# Side-chain replacements in a nanobody against a GIY-YIG domain

The starting design is a 121-residue nanobody modelled against a GIY-YIG domain-containing protein from the Microgenomates group.

Target sequence: MKWYVYILKCKDSSLYTGITTNVNRRINEHNSKKGAKSLLGKLPVKLLYNEVFDNQIKAAKREREIKGWRRERKLELVKRVYPEKVKPLKGR

Starting nanobody: QVQLQESGGGLVQPGGSLRLSCAASGRTSSSDDMSWFRQAPGKEREFVAVAQGLGGGTFYADSVQGRFTVSRDDAKNTVYLQMNSLKPEDTAVYYCAIVRRLRNGALTVYWGQGTQVTVSS

Here is the predicted structure of the unmutated complex.
């Protein structure tokens, strides 16, 4: 079973970190007002970044780590996984 | 949809060498980056090396430049990390990662299970 740690951009440009087994279903739940209560005044949300694990414990640890970061640190991860000297990932 | 399995970790003396391998299976693409990260106890996971897809080249963290070599075999969907001149500071769990940009612009990172590398006298 795959576990996803994800970062969403909210309508107010705030960032939300979550964990799920199905990113598309969870985003649909959020945008249908059936998800996290903290997002109800900030819809719609969209996916900026996710990480995939095959272990719930590892995913939960990673979610706790990312939730503890300041906004600037989360934005660095969303923009690039690597140091600046690495060429940008090609988009598809 | 991507599964990653690292191998080749172990205990080695300072100055020694190890070769890590990571086999990827599932929905892989030659356009994906194949990367190595490491995490020592109490520290954030840090970048080590990447072999970028579509001939994008190789890049290394400053701390390993000249000692480590990353390579990939797209036919086997496998990335390698040759680690030479190992130091106690290289002790960590080493993670293989596939990094992919989705059509909507979002980044996805697939993490492997990790393999322990210990450099100790």
């Amino acid at each position: 079973m795959k576990w996803y740690v994800y970062i969403l951009k909210c309508k107010d440009s705030s960032l939300y970190t979550g964990i799920t087994t199905n990113v598309n279903r969870r985003i649909n739940e959020h945008n249908s007002k059936k998800g996290a209560k903290s997002l109800l005044g900030k819809l719609p949300v969209k996916l900026l970044y996710n990480e995939v694990f095959d272990n719930q414990i590892k995913a939960a640890k990673r979610e706790r780590e990312i939730k503890g970061w300041r906004r600037e640190r989360k934005l660095e991860l969303v923009k690039r996984v690597y140091p600046e000297k690495v060429k940008p990932l090609k988009g598809r | 949809q991507v599964q990653l399995q690292e191998s080749g970790g172990g205990l080695v003396q300072p100055g020694g060498s190890l070769r890590l391998s990571c086999a990827a299976s599932g929905r892989t693409s030659s356009s994906d980056d194949m990367s190595w990260f490491r995490q020592a106890p109490g520290k954030e996971r840090e970048f080590v090396a990447v072999a970028q897809g579509l001939g994008g080249g190789t890049f290394y963290a400053d701390s390993v430049q000249g000692r480590f070599t990353v390579s990939r075999d797209d036919a086997k969907n496998t990335v390698y990390l040759q680690m030479n001149s190992l130091k106690p500071e290289d002790t960590a769990v080493y993670y293989c990662a596939i990094v992919r940009r989705l059509r909507n612009g979002a980044l996805t990172v697939y993490w492997g299970q990790g393999t322990q590398v210990t450099v100790s006298s």

All structures and effects described here are predictions, and none rests on a binding measurement. Numbering runs sequentially along each chain rather than by an antibody scheme.

The nanobody's CDR3 lies along an exposed target strand, with binder L107, V109 and W111 forming backbone hydrogen bonds to target L48, N50 and V52. Binder D33, F37, F47, V50 and V99 gather around target V81 and Y82, where a helix gives way to a loop. At the margins, binder E44 and D62 form salt bridges with target R73 and K85. Each mutant is compared with its parent, the best design so far.

## V109H

When the binder is modified by V109H, its predicted affinity falls sharply. The valine pairs its backbone with target N50 and V52 and rests against Y49, E51 and V81. With histidine, no reliable binding arrangement emerges. A larger, polar ring probably fits poorly in a place suited to a compact, strand-favoring side chain.

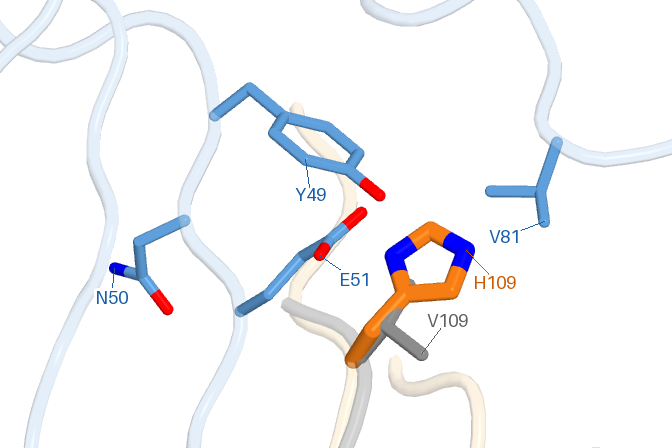
V109H laid onto the parent's pose near target Y49, N50, E51 and V81, with the old side chain gray, the new one orange and target residues blue. Dashes in these pictures mark polar contacts in a single prediction; only those that persist from model to model count as bonds in the text.

## L107P

Against the parent, L107P is predicted to bind far more weakly. The leucine bonds through its backbone to target L48 and N50 and touches Y49 and L89, whereas the mutant cannot be placed with confidence. Proline lacks an amide hydrogen and restricts the backbone, which plausibly disrupts strand pairing.

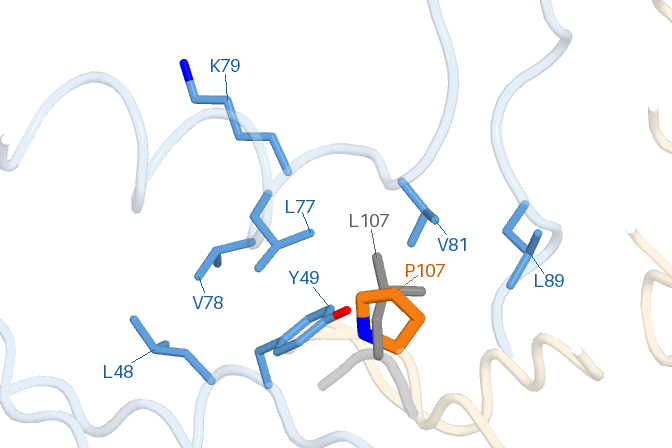
L107P laid onto the parent's pose near target L48, Y49, V78 and L89.

## G56R+R101K

The computed verdict on G56R+R101K is greatly improved binding. In CDR2, the glycine only grazes target K87, while the arginine hydrogen-bonds to target Y82. In CDR3, R101 reaches target L89 and G91, while the lysine lies against Y82 instead.

The binder shifts, bringing its F47 to target R80 and its V50 and Q52 to P83, while binder D33 gives up its hydrogen bond to Y82. Gathering long side chains around the tyrosine may explain the gain, but neither replacement can be credited alone. Both are carried forward.

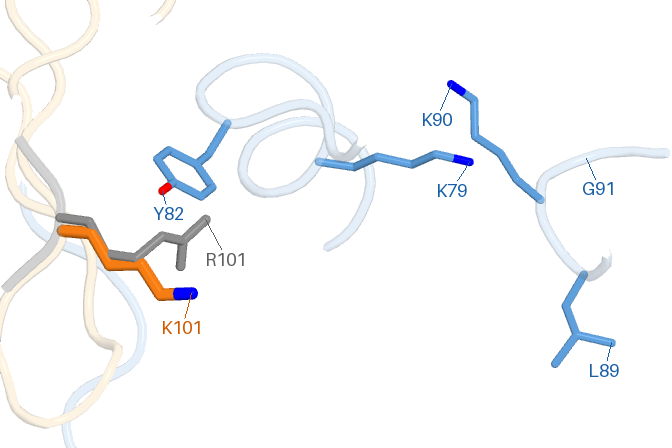
R101K with target K79, Y82, L89, K90 and G91.

## R56N+V99L

R56N+V99L seems to hurt predicted binding severely. In the parent, R56 bonds to target Y82 and V99 touches target V81; the mutant has no dependable pose. Asparagine may be too short, or leucine too bulky, and the pair does not separate these possibilities.

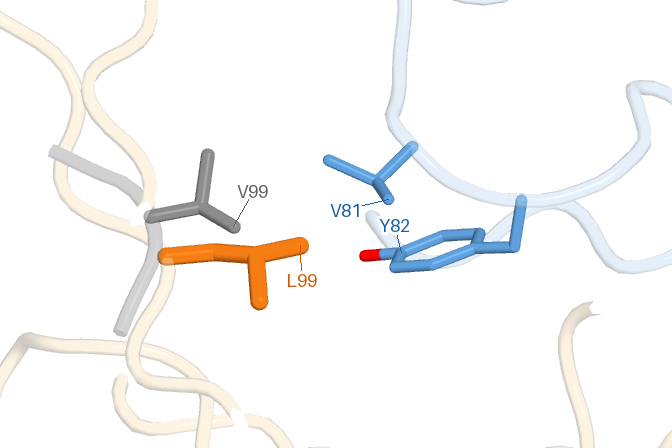
V99L with target V81 and Y82.

## F59Y

With F59Y, the binder likely ranks alongside its parent in affinity. The phenylalanine contacts target P83 and K85, and the tyrosine keeps only K85. The added hydroxyl finds no hydrogen-bond partner on the target and appears to offer little, so F59 stays.

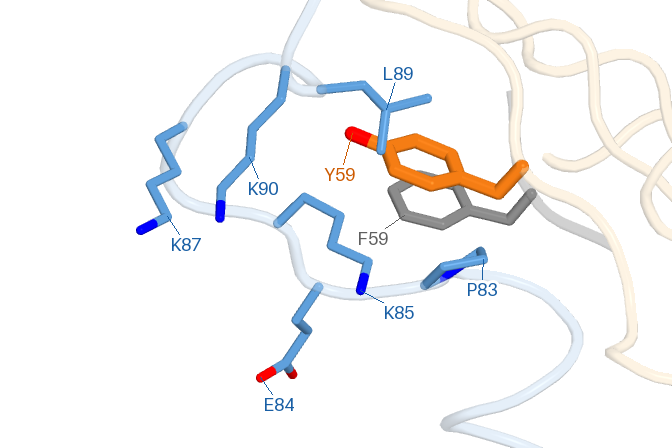
F59Y with target P83, E84, K85 and K87.

## L107Q

Introducing L107Q lowers the modelled affinity steeply. Glutamine preserves the backbone pairing with target L48 and N50, but exchanges leucine's contacts with Y49 and Y82 for a hydrogen bond to the backbone of V78. The binder also shifts, and its F47, V50 and Q52 lose their recently acquired contacts. A new polar bond evidently does not make up for a well-fitted hydrophobic side chain.

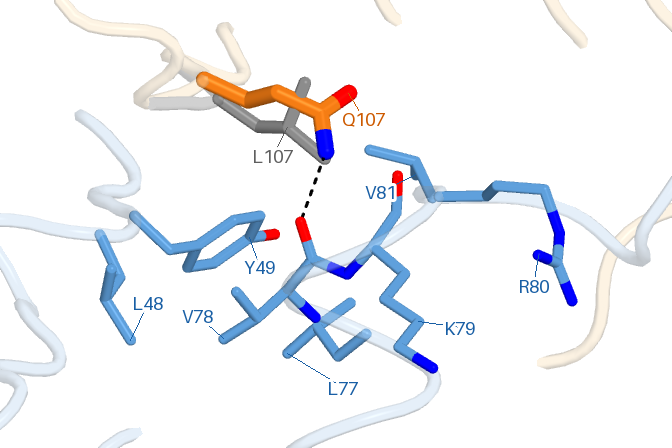
L107Q with target L48, Y49, V78 and V81.

## V99T

Relative to the parent, V99T is a stronger binder in the prediction. Valine simply touches target V81. Threonine keeps that contact, adds Y82 and hydrogen-bonds to the V81 backbone, while binder F37 gains contact with target L77.

Threonine has nearly the shape of valine, with a hydroxyl in place of a methyl. It can therefore probably satisfy a backbone carbonyl at the helix end without needing extra room. This mutant becomes the parent.

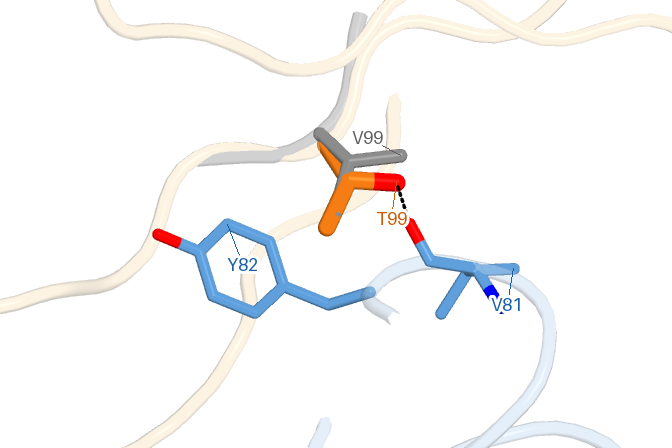
V99T with target V81 and Y82.

## L107W

For L107W, the prediction is much worsened binding. In the current parent, the leucine sits against target V78 and Y82 while its backbone pairs with the strand. Tryptophan yields no convincing complex, suggesting that hydrophobic character is not enough and the indole is too large.

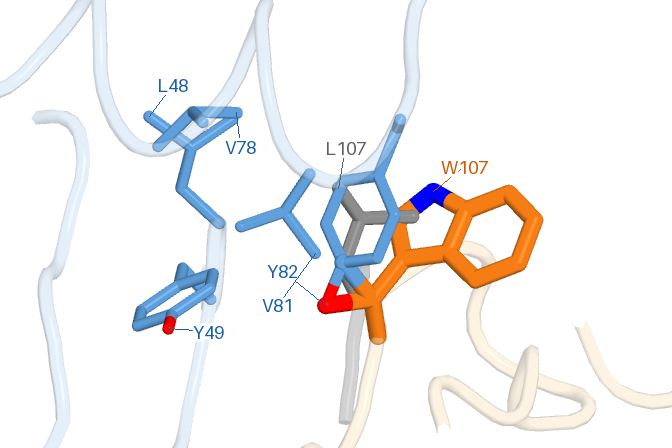
L107W with target L48, Y49, V78, V81 and Y82.

## T99Y

T99Y appears very harmful to computed binding. The threonine's close fit against target V81 and Y82 gives way to an unresolved pose. Tyrosine also offers a hydroxyl, but carries it beyond a bulky ring, presumably too far out to reach the same backbone group.

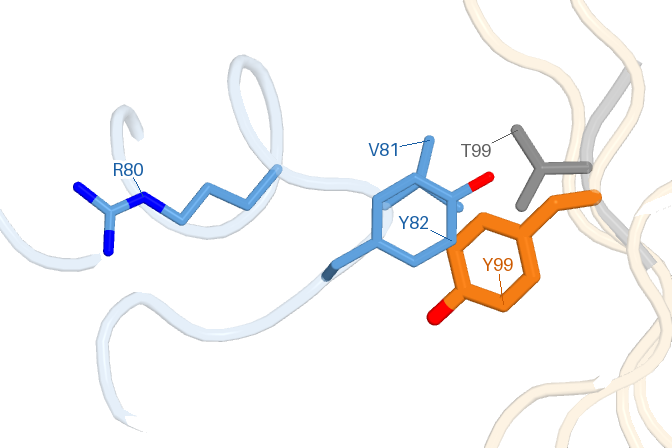
T99Y with target R80, V81 and Y82.

## Q52Y+L107P

With Q52Y+L107P, the binder is expected to rank far below its parent. Binder position 52 trades a hydrogen bond to the target P83 backbone for contact with K85. The proline touches target Y49 and Y82 and still pairs with N50, but the backbone link to L48 is gone. The earlier result for L107P makes proline the likely cause, although the tyrosine's share is unknown.

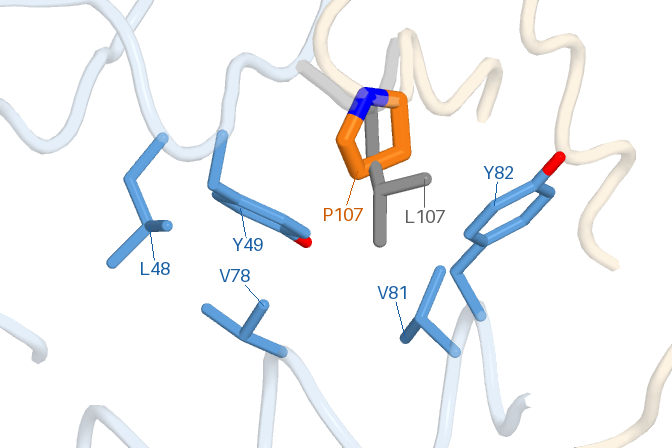
L107P with target L48, Y49, V78, V81 and Y82.

## D33I+R56F

On modification by D33I+R56F, predicted affinity holds about steady. Isoleucine lies against target Y82, as the aspartate does. R56, only just in reach of Y82 in this parent, becomes a phenylalanine touching target K85. Binder Q52 loses its bond to target P83, and binder K101 its salt bridge with E84. Gains and losses may cancel, and the parent is retained.

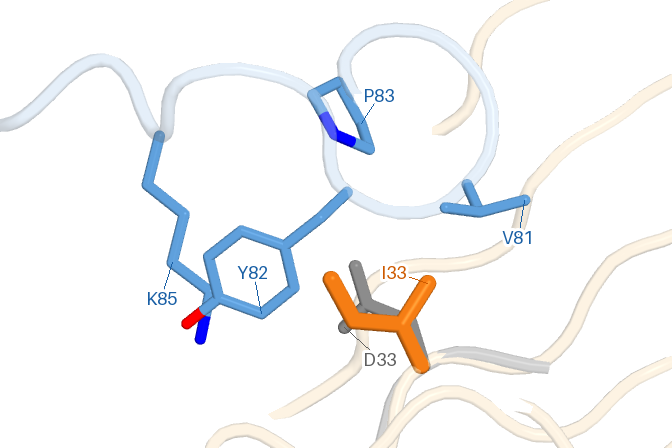
D33I with target V81, Y82, P83 and K85.

## R56S

Compared with the parent, R56S is far weaker in modelled binding. Serine makes no lasting contact with the target, and the binder shifts, taking its F37 away from target L77 and R80. The arginine's marginal contact with Y82 hardly explains so large a loss. Size may help maintain the pose, since phenylalanine is tolerated here, at least alongside D33I, while the mutants with serine or asparagine fare poorly.

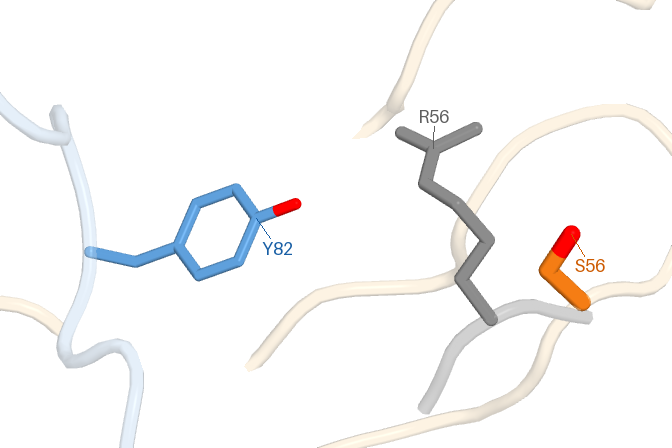
R56S with target Y82.

## T99R

The verdict on T99R is a large predicted loss of binding. Threonine's hold on target V81 and Y82 disappears, and no trustworthy pose replaces it. Arginine can donate hydrogen bonds, but is probably too long for this close approach, with a charge that would be costly to bury.

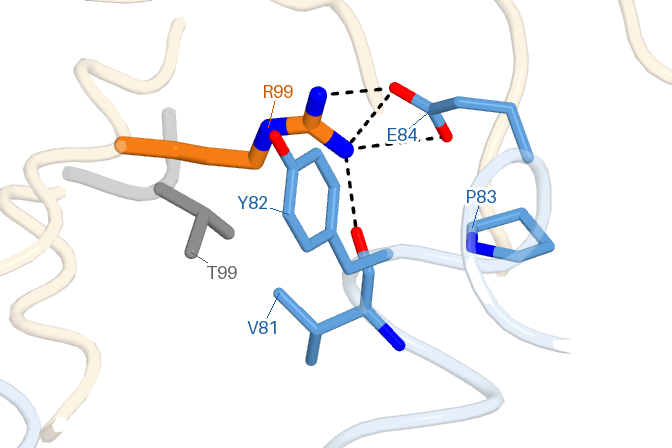
T99R with target V81, Y82, P83 and E84.

## T99I

T99I seems to do heavy damage to predicted binding. Isoleucine still touches target V81 but loses both the backbone hydrogen bond and the contact with Y82. Binder F37 also parts from target L77 and R80. Since valine serves in earlier parents, the missing hydroxyl is unlikely to be the whole reason; even one extra carbon may be too much.

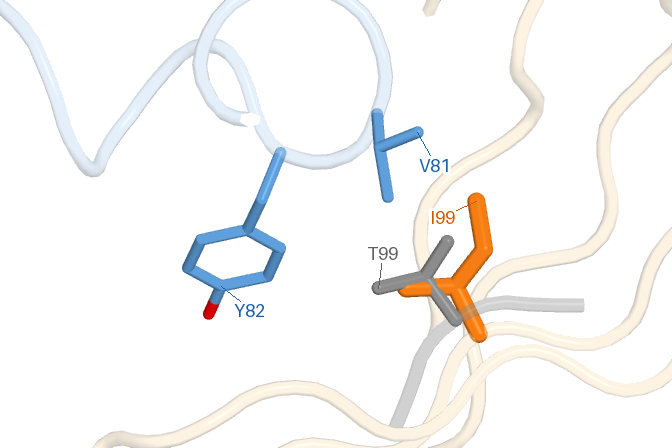
T99I with target V81 and Y82.

## D33V+L107Q

Carrying D33V+L107Q, the binder likely ranks far beneath the parent in affinity. Valine keeps the aspartate's contact with target Y82. Glutamine retains the strand pairing and the contacts with target V78 and Y82, and adds a bond to the V78 backbone. These contacts do not explain the loss. L107Q is also unfavorable alone, however, so the cost of burying its polar amide is a reasonable suspect.

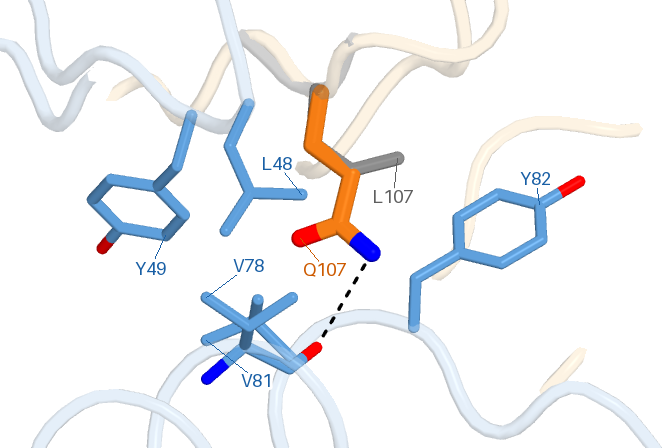
L107Q with target L48, Y49, V78, V81 and Y82.

## D33N

With the binder modified by D33N, its computed affinity rises. Asparagine stays against target Y82 and adds a hydrogen bond to the V81 backbone. Binder T99 gives up its own bond to that backbone, and binder Q52 its bond to target P83, while binder L107 regains target Y49.

Unlike a charged aspartate, asparagine can donate a hydrogen bond to a carbonyl, and it is easier to bury. Either property could account for the gain. D33N is carried forward.

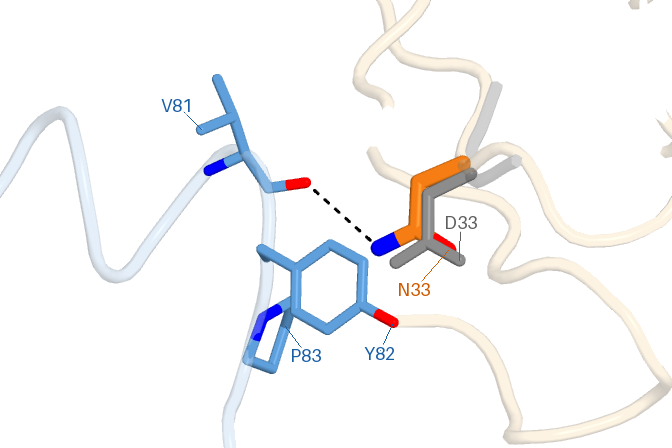
D33N with target V81, Y82 and P83.

## A106N

Set against the parent, A106N is predicted to be much weaker. Alanine touches target L47 and L48, whereas asparagine keeps only L47. A larger, polar group probably suits these leucines poorly and may disturb the strand pairing that begins at the next binder residue.

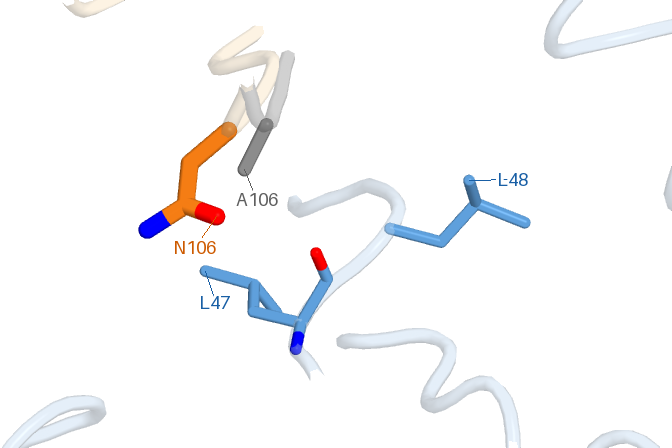
A106N with target L47 and L48.

## The final design

The best design overall carries D33N+G56R+V99T+R101K. It is predicted to bind far better than the starting nanobody, and its interface is modelled with confidence.

Final nanobody: QVQLQESGGGLVQPGGSLRLSCAASGRTSSSDNMSWFRQAPGKEREFVAVAQGLGRGTFYADSVQGRFTVSRDDAKNTVYLQMNSLKPEDTAVYYCAITRKLRNGALTVYWGQGTQVTVSS

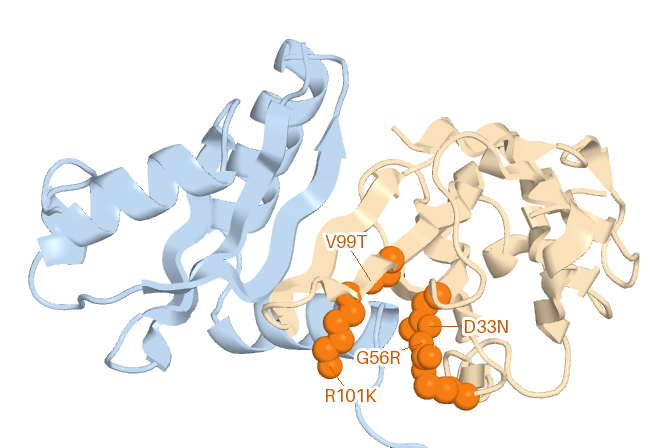
The final complex, with the target pale blue, the binder pale orange and side chains that differ from the start as orange spheres.

## What this target wants from a binder

The predictions favor a CDR3 that pairs with the target strand from L48 to V52 and presents modest nonpolar side chains: alanine at binder position 106, leucine at 107 and valine at 109. Asparagine at 106, histidine at 109, and proline, glutamine or tryptophan at 107 are all disfavored.

Around target V81 and Y82, they favor small, neutral polar residues able to bond to the target backbone. Binder position 33 does best with asparagine, and position 99 with threonine; anything larger than valine is best avoided at 99. Binder R56 and K101, favored as a pair, flank target Y82, with K101 also forming a salt bridge to E84. Short side chains at 56 appear unsuitable, while position 59 accepts phenylalanine or tyrosine. Throughout, added hydrogen bonds are predicted to help only when the side chain also suits the size and polarity of its site.